Editing a minibinder against a Cytobacillus protein

Our target is the Rho termination factor N-terminal domain-containing protein from Cytobacillus.

Target sequence: MTTQLRVKIKDSVFPIRIKGARYHNGDELIVDKKDFSDKMMEIVEEVKQDPEFEALKEKAKELKIKSYTKMKKEELQAAVEEKLAEESE

Starting binder: SPAYVKFLQNMPESLALSQLGSDSPEMRRLVRKIKAGRYTERDLRRLKRIWRKTDPDFDEYLQ

Structure prediction before any mutation:
Amino acid sequence: MTTQLRVKIKDSVFPIRIKGARYHNGDELIVDKKDFSDKMMEIVEEVKQDPEFEALKEKAKELKIKSYTKMKKEELQAAVEEKLAEESE
Amino acid sequence: SPAYVKFLQNMPESLALSQLGSDSPEMRRLVRKIKAGRYTERDLRRLKRIWRKTDPDFDEYLQ
């Protein structure tokens, strides 16, 4: 079980590359605790394990929803539902 | 020490490997040398070569 943190990039002299994406000061993202750096990140919140949210992320990946990894759970649910509705039209 | 070295030294090994786009026994060894401050100029040349292949903007960091 991997502990995750929602962090905001702060005081980094260079953009940080994570999983093929580039993040600048002020950007927020979810990182594993093992990747946390107090020199260039501040913790916004600790993320509880949420299997439903993880399943939504997998569905969003299948549906090719852009930037799904940056969405909150409610945003992701709505995007997945919208995309599925488009497919039934 | 160069800014790009300090940047890697200020992050965990796993995050540093992410910057370099490779996670292998040799890359872990290189990153550990960098973080310990026990790197040579040869190590830095190797580091920069690998980093440039992964990050097309790397040369901007040198400015």

All the structures and binding outcomes that follow are computed, not measured.

1. We begin with asparagine in place of the binder's Ala3 and proline in place of its Leu15. Ala3, in the first helix, touches target Phe14; Leu15, in the second, rests against target Ile16 and Ile18. So, this variant versus the starting design, our reference: it is predicted to bind far more weakly. No reliable bound arrangement emerges. Proline probably disrupts the helix while removing a hydrophobic contact, though Asn3 may contribute.

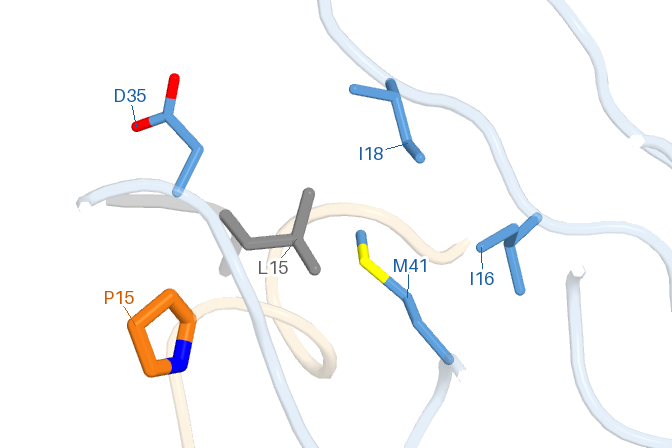
Proline (orange) in place of Leu15 (gray), with target Ile16, Ile18, Asp35 and Met41 in blue. Here and below, any dashes link polar atoms that lie close in one sampled model; only those that persist from model to model count as bonds in the text.

2. Next comes alanine in place of Pro12, a loop residue lying against target Asp35, Phe36 and Ser37, with glutamine in place of Ser14, which hydrogen-bonds to target Asp35 and the Lys34 backbone. With these edits, binding is expected to fall sharply. The binder's placement becomes uncertain, suggesting that this corner needs a rigid loop, a small polar side chain, or both.

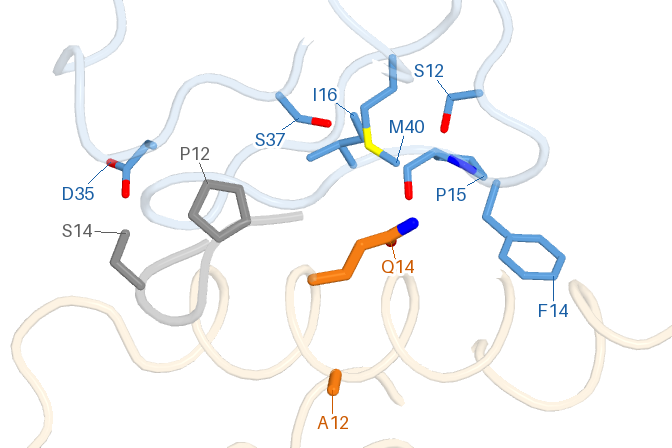
Glutamine in place of Ser14 and alanine in place of Pro12, overlaid on the reference pose near target Asp35, Ser37 and Met40.

3. Consider aspartate in place of Asn10 and arginine in place of Asp55. Asn10, in the first helix, touches target Lys39 and makes a backbone hydrogen bond to target Ser37; Asp55, in a loop, forms a salt bridge with target Arg22. The pair leaves predicted binding about level, and the reference stays. Asp10 keeps the same contacts, while Arg55 hydrogen-bonds to the target's Pro15 backbone. Each edit may be harmless, or their effects may cancel.

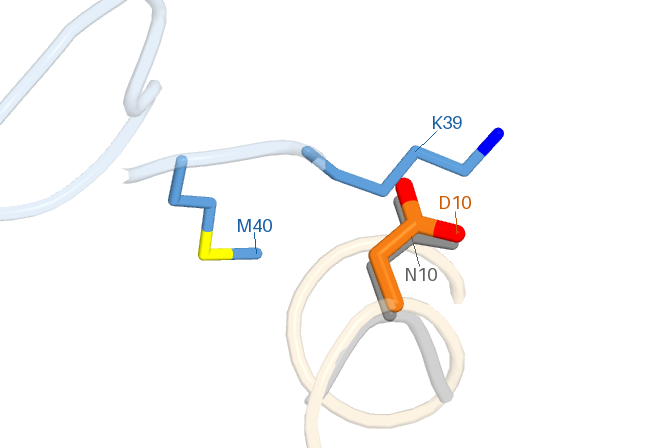
Aspartate in place of Asn10, beside target Lys39 and Met40.

4. Now we have asparagine in place of Ser14, the partner of target Lys34 and Asp35, and proline in place of Leu15, which covers target Ile16 and Ile18. The predicted effect on binding: a large impairment. No convincing complex forms, and proline again plausibly distorts the second helix.

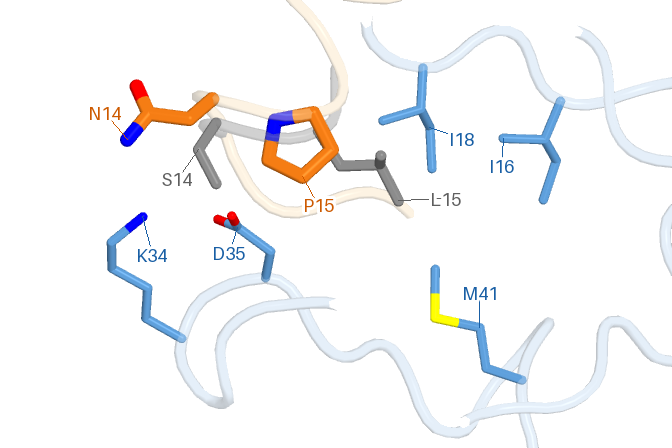
Proline in place of Leu15 and asparagine in place of Ser14, near target Ile16, Ile18, Lys34 and Asp35.

5. This trial puts tyrosine in place of Asn10, beside target Ser37 and Lys39, and valine in place of Tyr61. From the last helix, Tyr61 touches target Phe14 and Pro15 and hydrogen-bonds to target Arg22. The computed call is strongly unfavorable. The binder cannot be placed reliably; perhaps valine lacks the reach, or the new tyrosine crowds its neighbors.

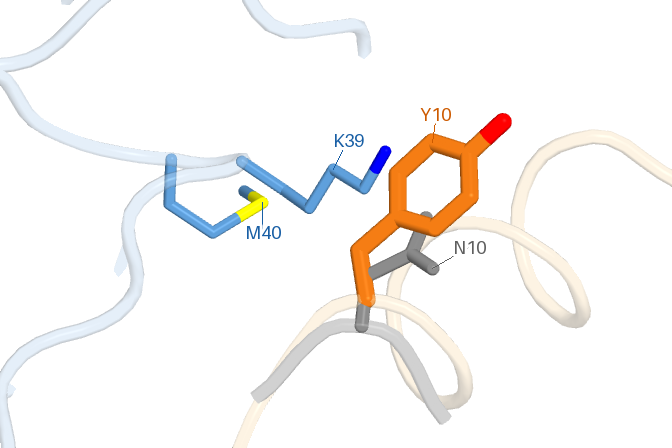
Tyrosine in place of Asn10, beside target Lys39 and Met40.

6. In the loops, we take glutamine in place of Met11, which leans on target Met40, and arginine in place of Pro56, which has no lasting target contact. Against the reference, this variant is predicted to bind much more weakly. It has no clear docking position, possibly because a polar amide suits a hydrophobic contact poorly.

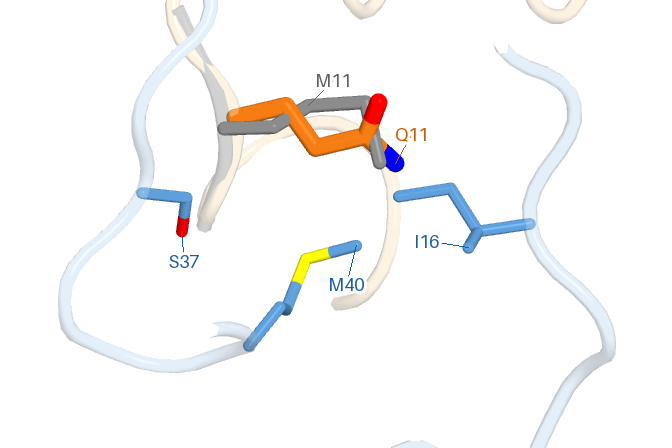
Glutamine in place of Met11, near target Ile16, Ser37 and Met40.

7. Here isoleucine goes in place of Met11, next to target Met40, and methionine in place of Gln19, a second-helix residue that lies along target Arg17 and hydrogen-bonds to its backbone. Binding is expected to drop steeply. Ile11 touches target Ser37 and Met40, while Met19 moves to target Ile16. Methionine cannot supply the amide's hydrogen bond, which may explain part of the loss.

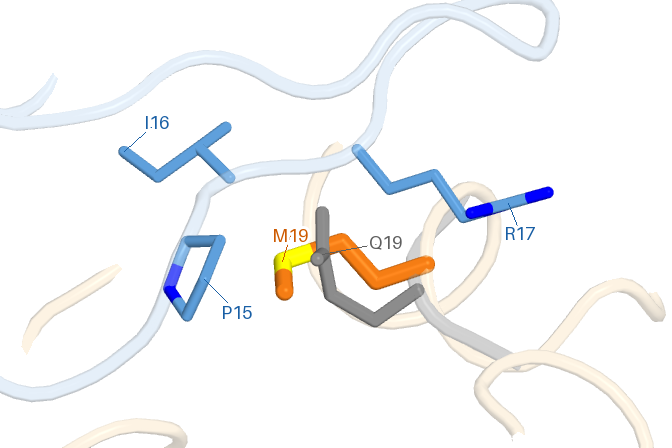
Methionine in place of Gln19, near target Pro15, Ile16 and Arg17.

8. Consider glutamine in place of Asn10, by target Ser37 and Lys39, and glutamine in place of Ser18, which only grazes target Arg17 from the second helix. Together they improve predicted binding, and this variant becomes the reference. Gln10 keeps the existing contacts, while Gln18 hydrogen-bonds to target Asp35 and the Lys19 backbone. That longer reach is the likelier explanation, although neither edit is tested alone.

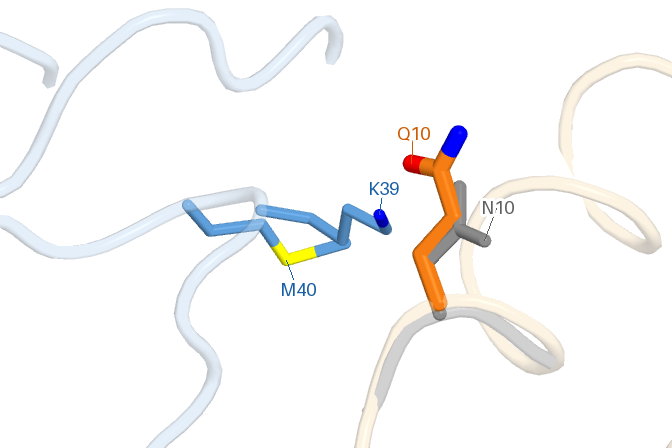
Glutamine in place of Asn10, beside target Lys39 and Met40.

9. We move to arginine in place of Met11, which contacts target Met40, and asparagine in place of Asp55, which pairs with target Arg22. The forecast for binding: severe impairment. No dependable pose remains. Adding charge at a hydrophobic contact and removing it from a salt bridge could both be costly.

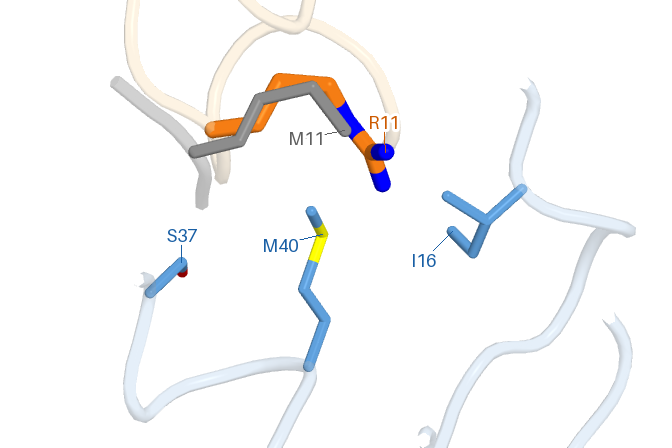
Arginine in place of Met11, near target Ile16, Ser37 and Met40.

10. Next is leucine in place of Tyr4, which touches target Phe14 from the first helix, and tryptophan in place of Gln18, which links target Lys19 and Asp35. The modelled verdict is strongly unfavorable. Leu4 hardly reaches target Phe14. Trp18 lies against target Ile18 and Lys19 and still hydrogen-bonds to target Asp35, but the backbone bond disappears, and binder Leu15 trades target Ile16 for Met41. The bulky ring may be shifting the helix.

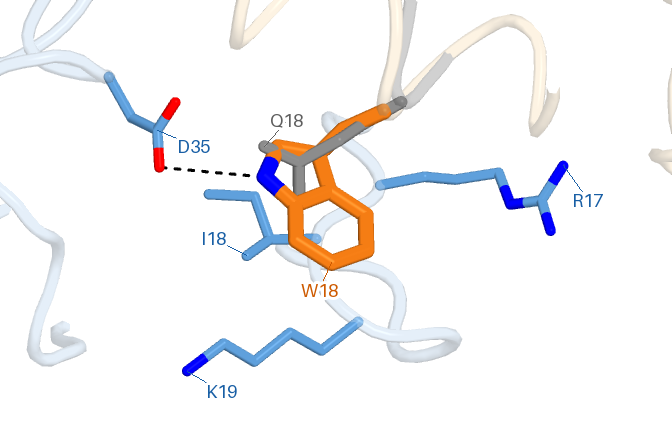
Tryptophan in place of Gln18, near target Ile18, Lys19 and Asp35.

11. Now phenylalanine goes in place of Gln18 and aspartate in place of Gln19. These glutamines hydrogen-bond to the target backbone at Lys19 and Arg17, respectively. So, variant versus reference: predicted binding is far weaker. The binder finds no settled position, perhaps because neither new side chain can donate a hydrogen bond.

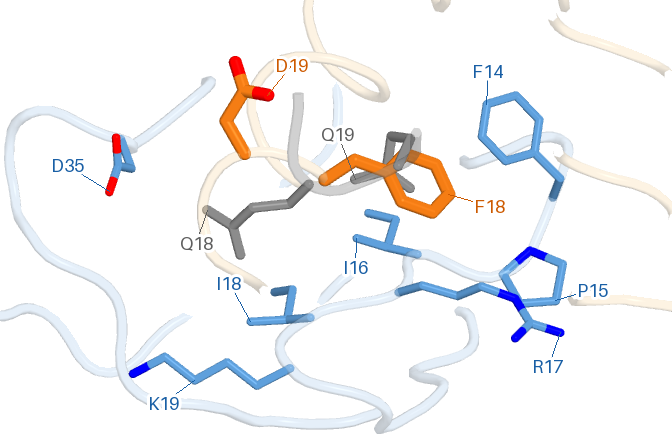
Phenylalanine in place of Gln18 and aspartate in place of Gln19, near target Arg17, Lys19 and Asp35.

12. We take aspartate in place of Gln10, by target Ser37 and Lys39, and glutamate in place of Lys48, a fourth-helix residue without persistent target contact. Binding is expected to increase, and both edits enter the reference. Asp10 keeps the same partners, and Glu48 gains none. Elsewhere, binder Asp55 and Glu60 gain salt bridges to target Arg17 and Arg22, respectively, while binder Thr54 and Tyr61 lose some packing. A more negative binder plausibly suits this positively charged surface.

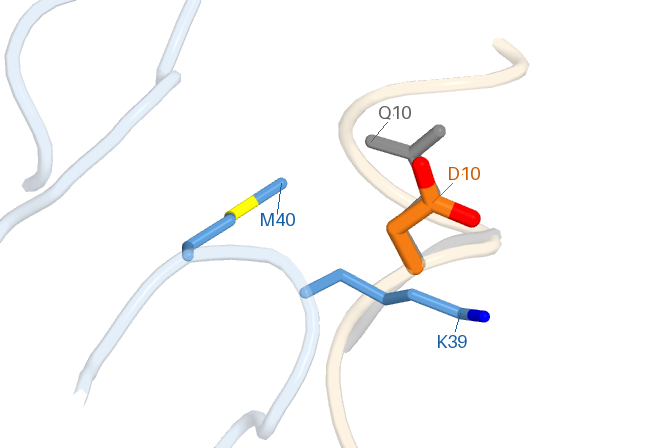
Aspartate in place of Gln10, beside target Lys39 and Met40.

13. Consider asparagine in place of Ser14 and aspartate in place of Gln18, where both old residues hydrogen-bond to target Asp35 and to the target backbone. This greatly worsens predicted binding. The new residues merely brush the target, and binder Leu15 loses target Ile16 and Asp35. Asn14 may fit poorly, while Asp18 is probably too short and repelled by target Asp35.

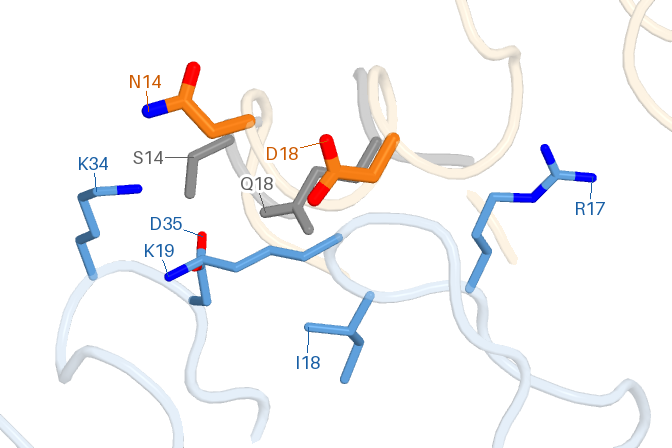
Aspartate in place of Gln18 and asparagine in place of Ser14, near target Lys19, Lys34 and Asp35.

14. Here we have glutamate in place of Asp10, beside target Ser37 and Lys39, and arginine in place of Glu60, which pairs with target Arg22 from the last helix. The expected effect on binding: major impairment. Glu10 preserves its contacts, but Arg60 has no steady partner, and binder Asp55 loses its bridge to target Arg17. Charge reversal near the target's arginines is the likelier cause.

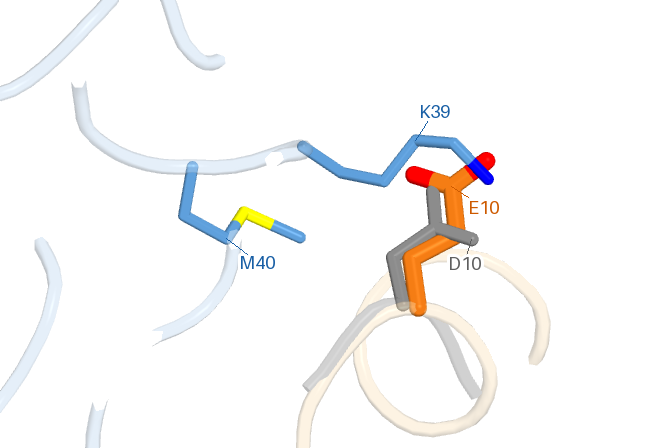
Glutamate in place of Asp10, beside target Lys39 and Met40.

15. This trial combines alanine in place of Pro12, nestled against target Asp35 through Ser37, with methionine in place of Gln18, bonded to target Lys19 and Asp35. The computed call is heavily unfavorable. The bound arrangement is unresolved; a looser loop and lost hydrogen bonds could each contribute.

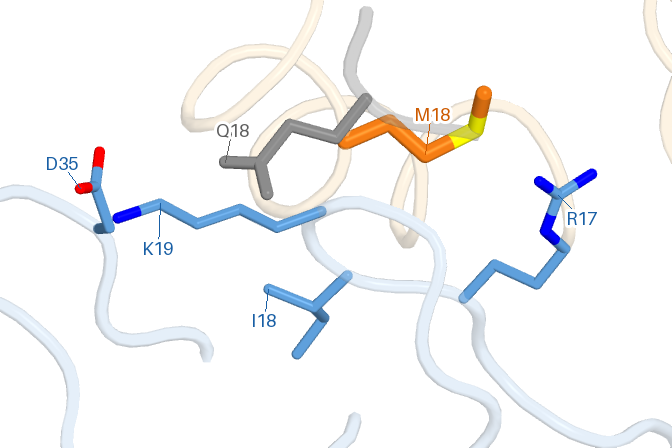
Methionine in place of Gln18, near target Lys19 and Asp35.

16. Next, serine goes in place of Phe7, whose ring reaches from the first helix to target Phe14, Ile16 and Met40, and aspartate in place of Glu60, the partner of target Arg22. Compared with the reference, the variant is predicted to bind far less tightly. Ser7 retains only target Phe14, Asp60 has no stable contact, and packing around that target ring rearranges. Both replacements seem too short for their jobs.

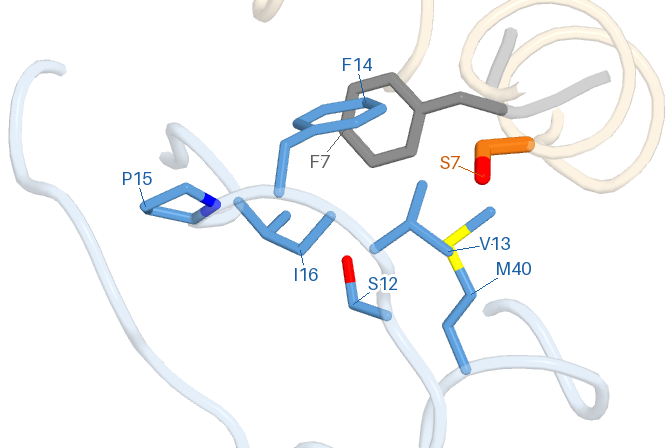
Serine in place of Phe7, near target Phe14, Ile16 and Met40.

17. Now take isoleucine in place of Tyr4, which only skims target Phe14 in this reference, and arginine in place of Phe7, on target Phe14, Ile16 and Met40. Binding is expected to decrease greatly. Ile4 contacts target Phe14, and Arg7 hydrogen-bonds to target Ser12 and the Asp11 backbone, but both Arg7 and binder Leu15 miss target Ile16. New polar contacts apparently cannot repay the lost hydrophobic packing.

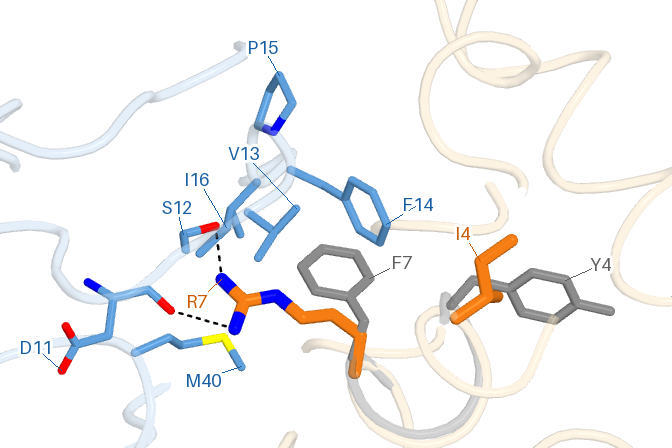
Arginine in place of Phe7 and isoleucine in place of Tyr4, near target Asp11, Ser12, Phe14 and Ile16.

18. Consider glutamine in place of Asp10, by target Ser37 and Lys39, and aspartate in place of Gln18, between target Lys19 and Asp35. The pair makes predicted binding much worse. Gln10 adds contact with target Met40, but Asp18 loses the hydrogen bonds, and binder Glu60 loses its salt bridge. Again, a short acid seems ill suited to facing target Asp35.

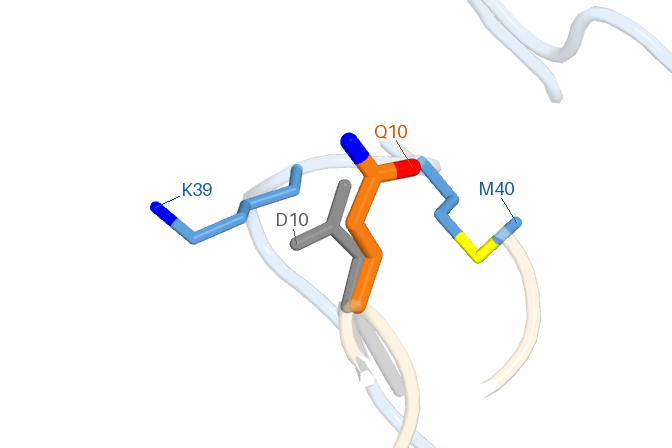
Glutamine in place of Asp10, beside target Lys39 and Met40.

19. We turn to tryptophan in place of Ser14, bonded to target Lys34 and Asp35, and isoleucine in place of Asp55, paired with target Arg17. The prediction for binding: a large impairment. Trp14 simply rests on target Asp35 and Ile55 on target Phe14, while binder Pro12 loses target Asp35 and Phe36. Beyond the lost polar bonds, the large ring may pry the loop away.

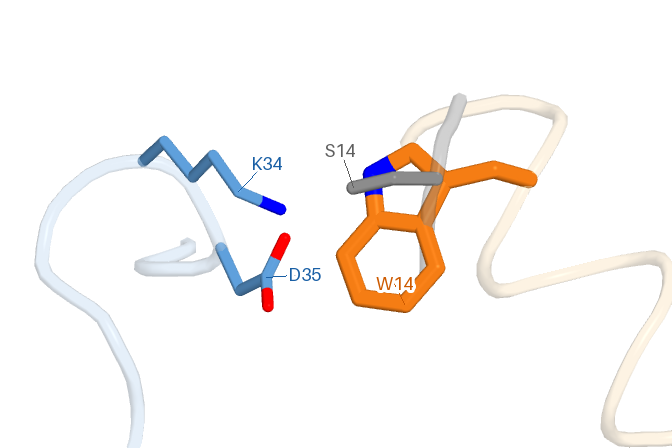
Tryptophan in place of Ser14, beside target Lys34 and Asp35.

The best design overall comes from trial 12 and is predicted to bind far better than the start. It carries aspartate in place of Asn10, glutamine in place of Ser18 and glutamate in place of Lys48, and its interface is modelled with confidence.

Final binder: SPAYVKFLQDMPESLALQQLGSDSPEMRRLVRKIKAGRYTERDLRRLERIWRKTDPDFDEYLQ

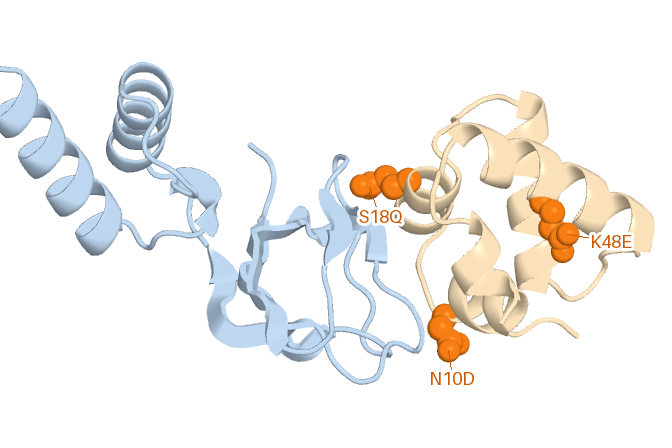
The final complex, with the target pale blue, the binder pale orange and side chains that differ from the start as orange spheres.

So what does this target want? Because the edits come in pairs, lessons about single positions are inferences. The predictions favor hydrophobic cover for the target's Phe14, Ile16, Ile18 and Met40. The binder supplies it with aromatic Phe7, flexible Met11 and helix-friendly Leu15, flanked by Ala3 and Tyr61, while its rigid Pro12 fits against target Asp35 through Ser37.

Around that center, they favor hydrogen-bonding side chains of suitable length: a small serine at binder position 14 and longer glutamines at 18 and 19, reaching the target's backbone and Asp35. They also favor acids, with binder Asp10 near target Lys39, and binder Asp55, Asp57 and Glu60 facing target Arg17 and Arg22. Binder Glu48 may help from a distance.

On the binder, the predictions argue against proline at 15, polar or charged replacements at 7 and 11, larger residues at 14, acidic or hydrophobic replacements at 18 and 19, and shortening or reversing the charge of the acid at 60.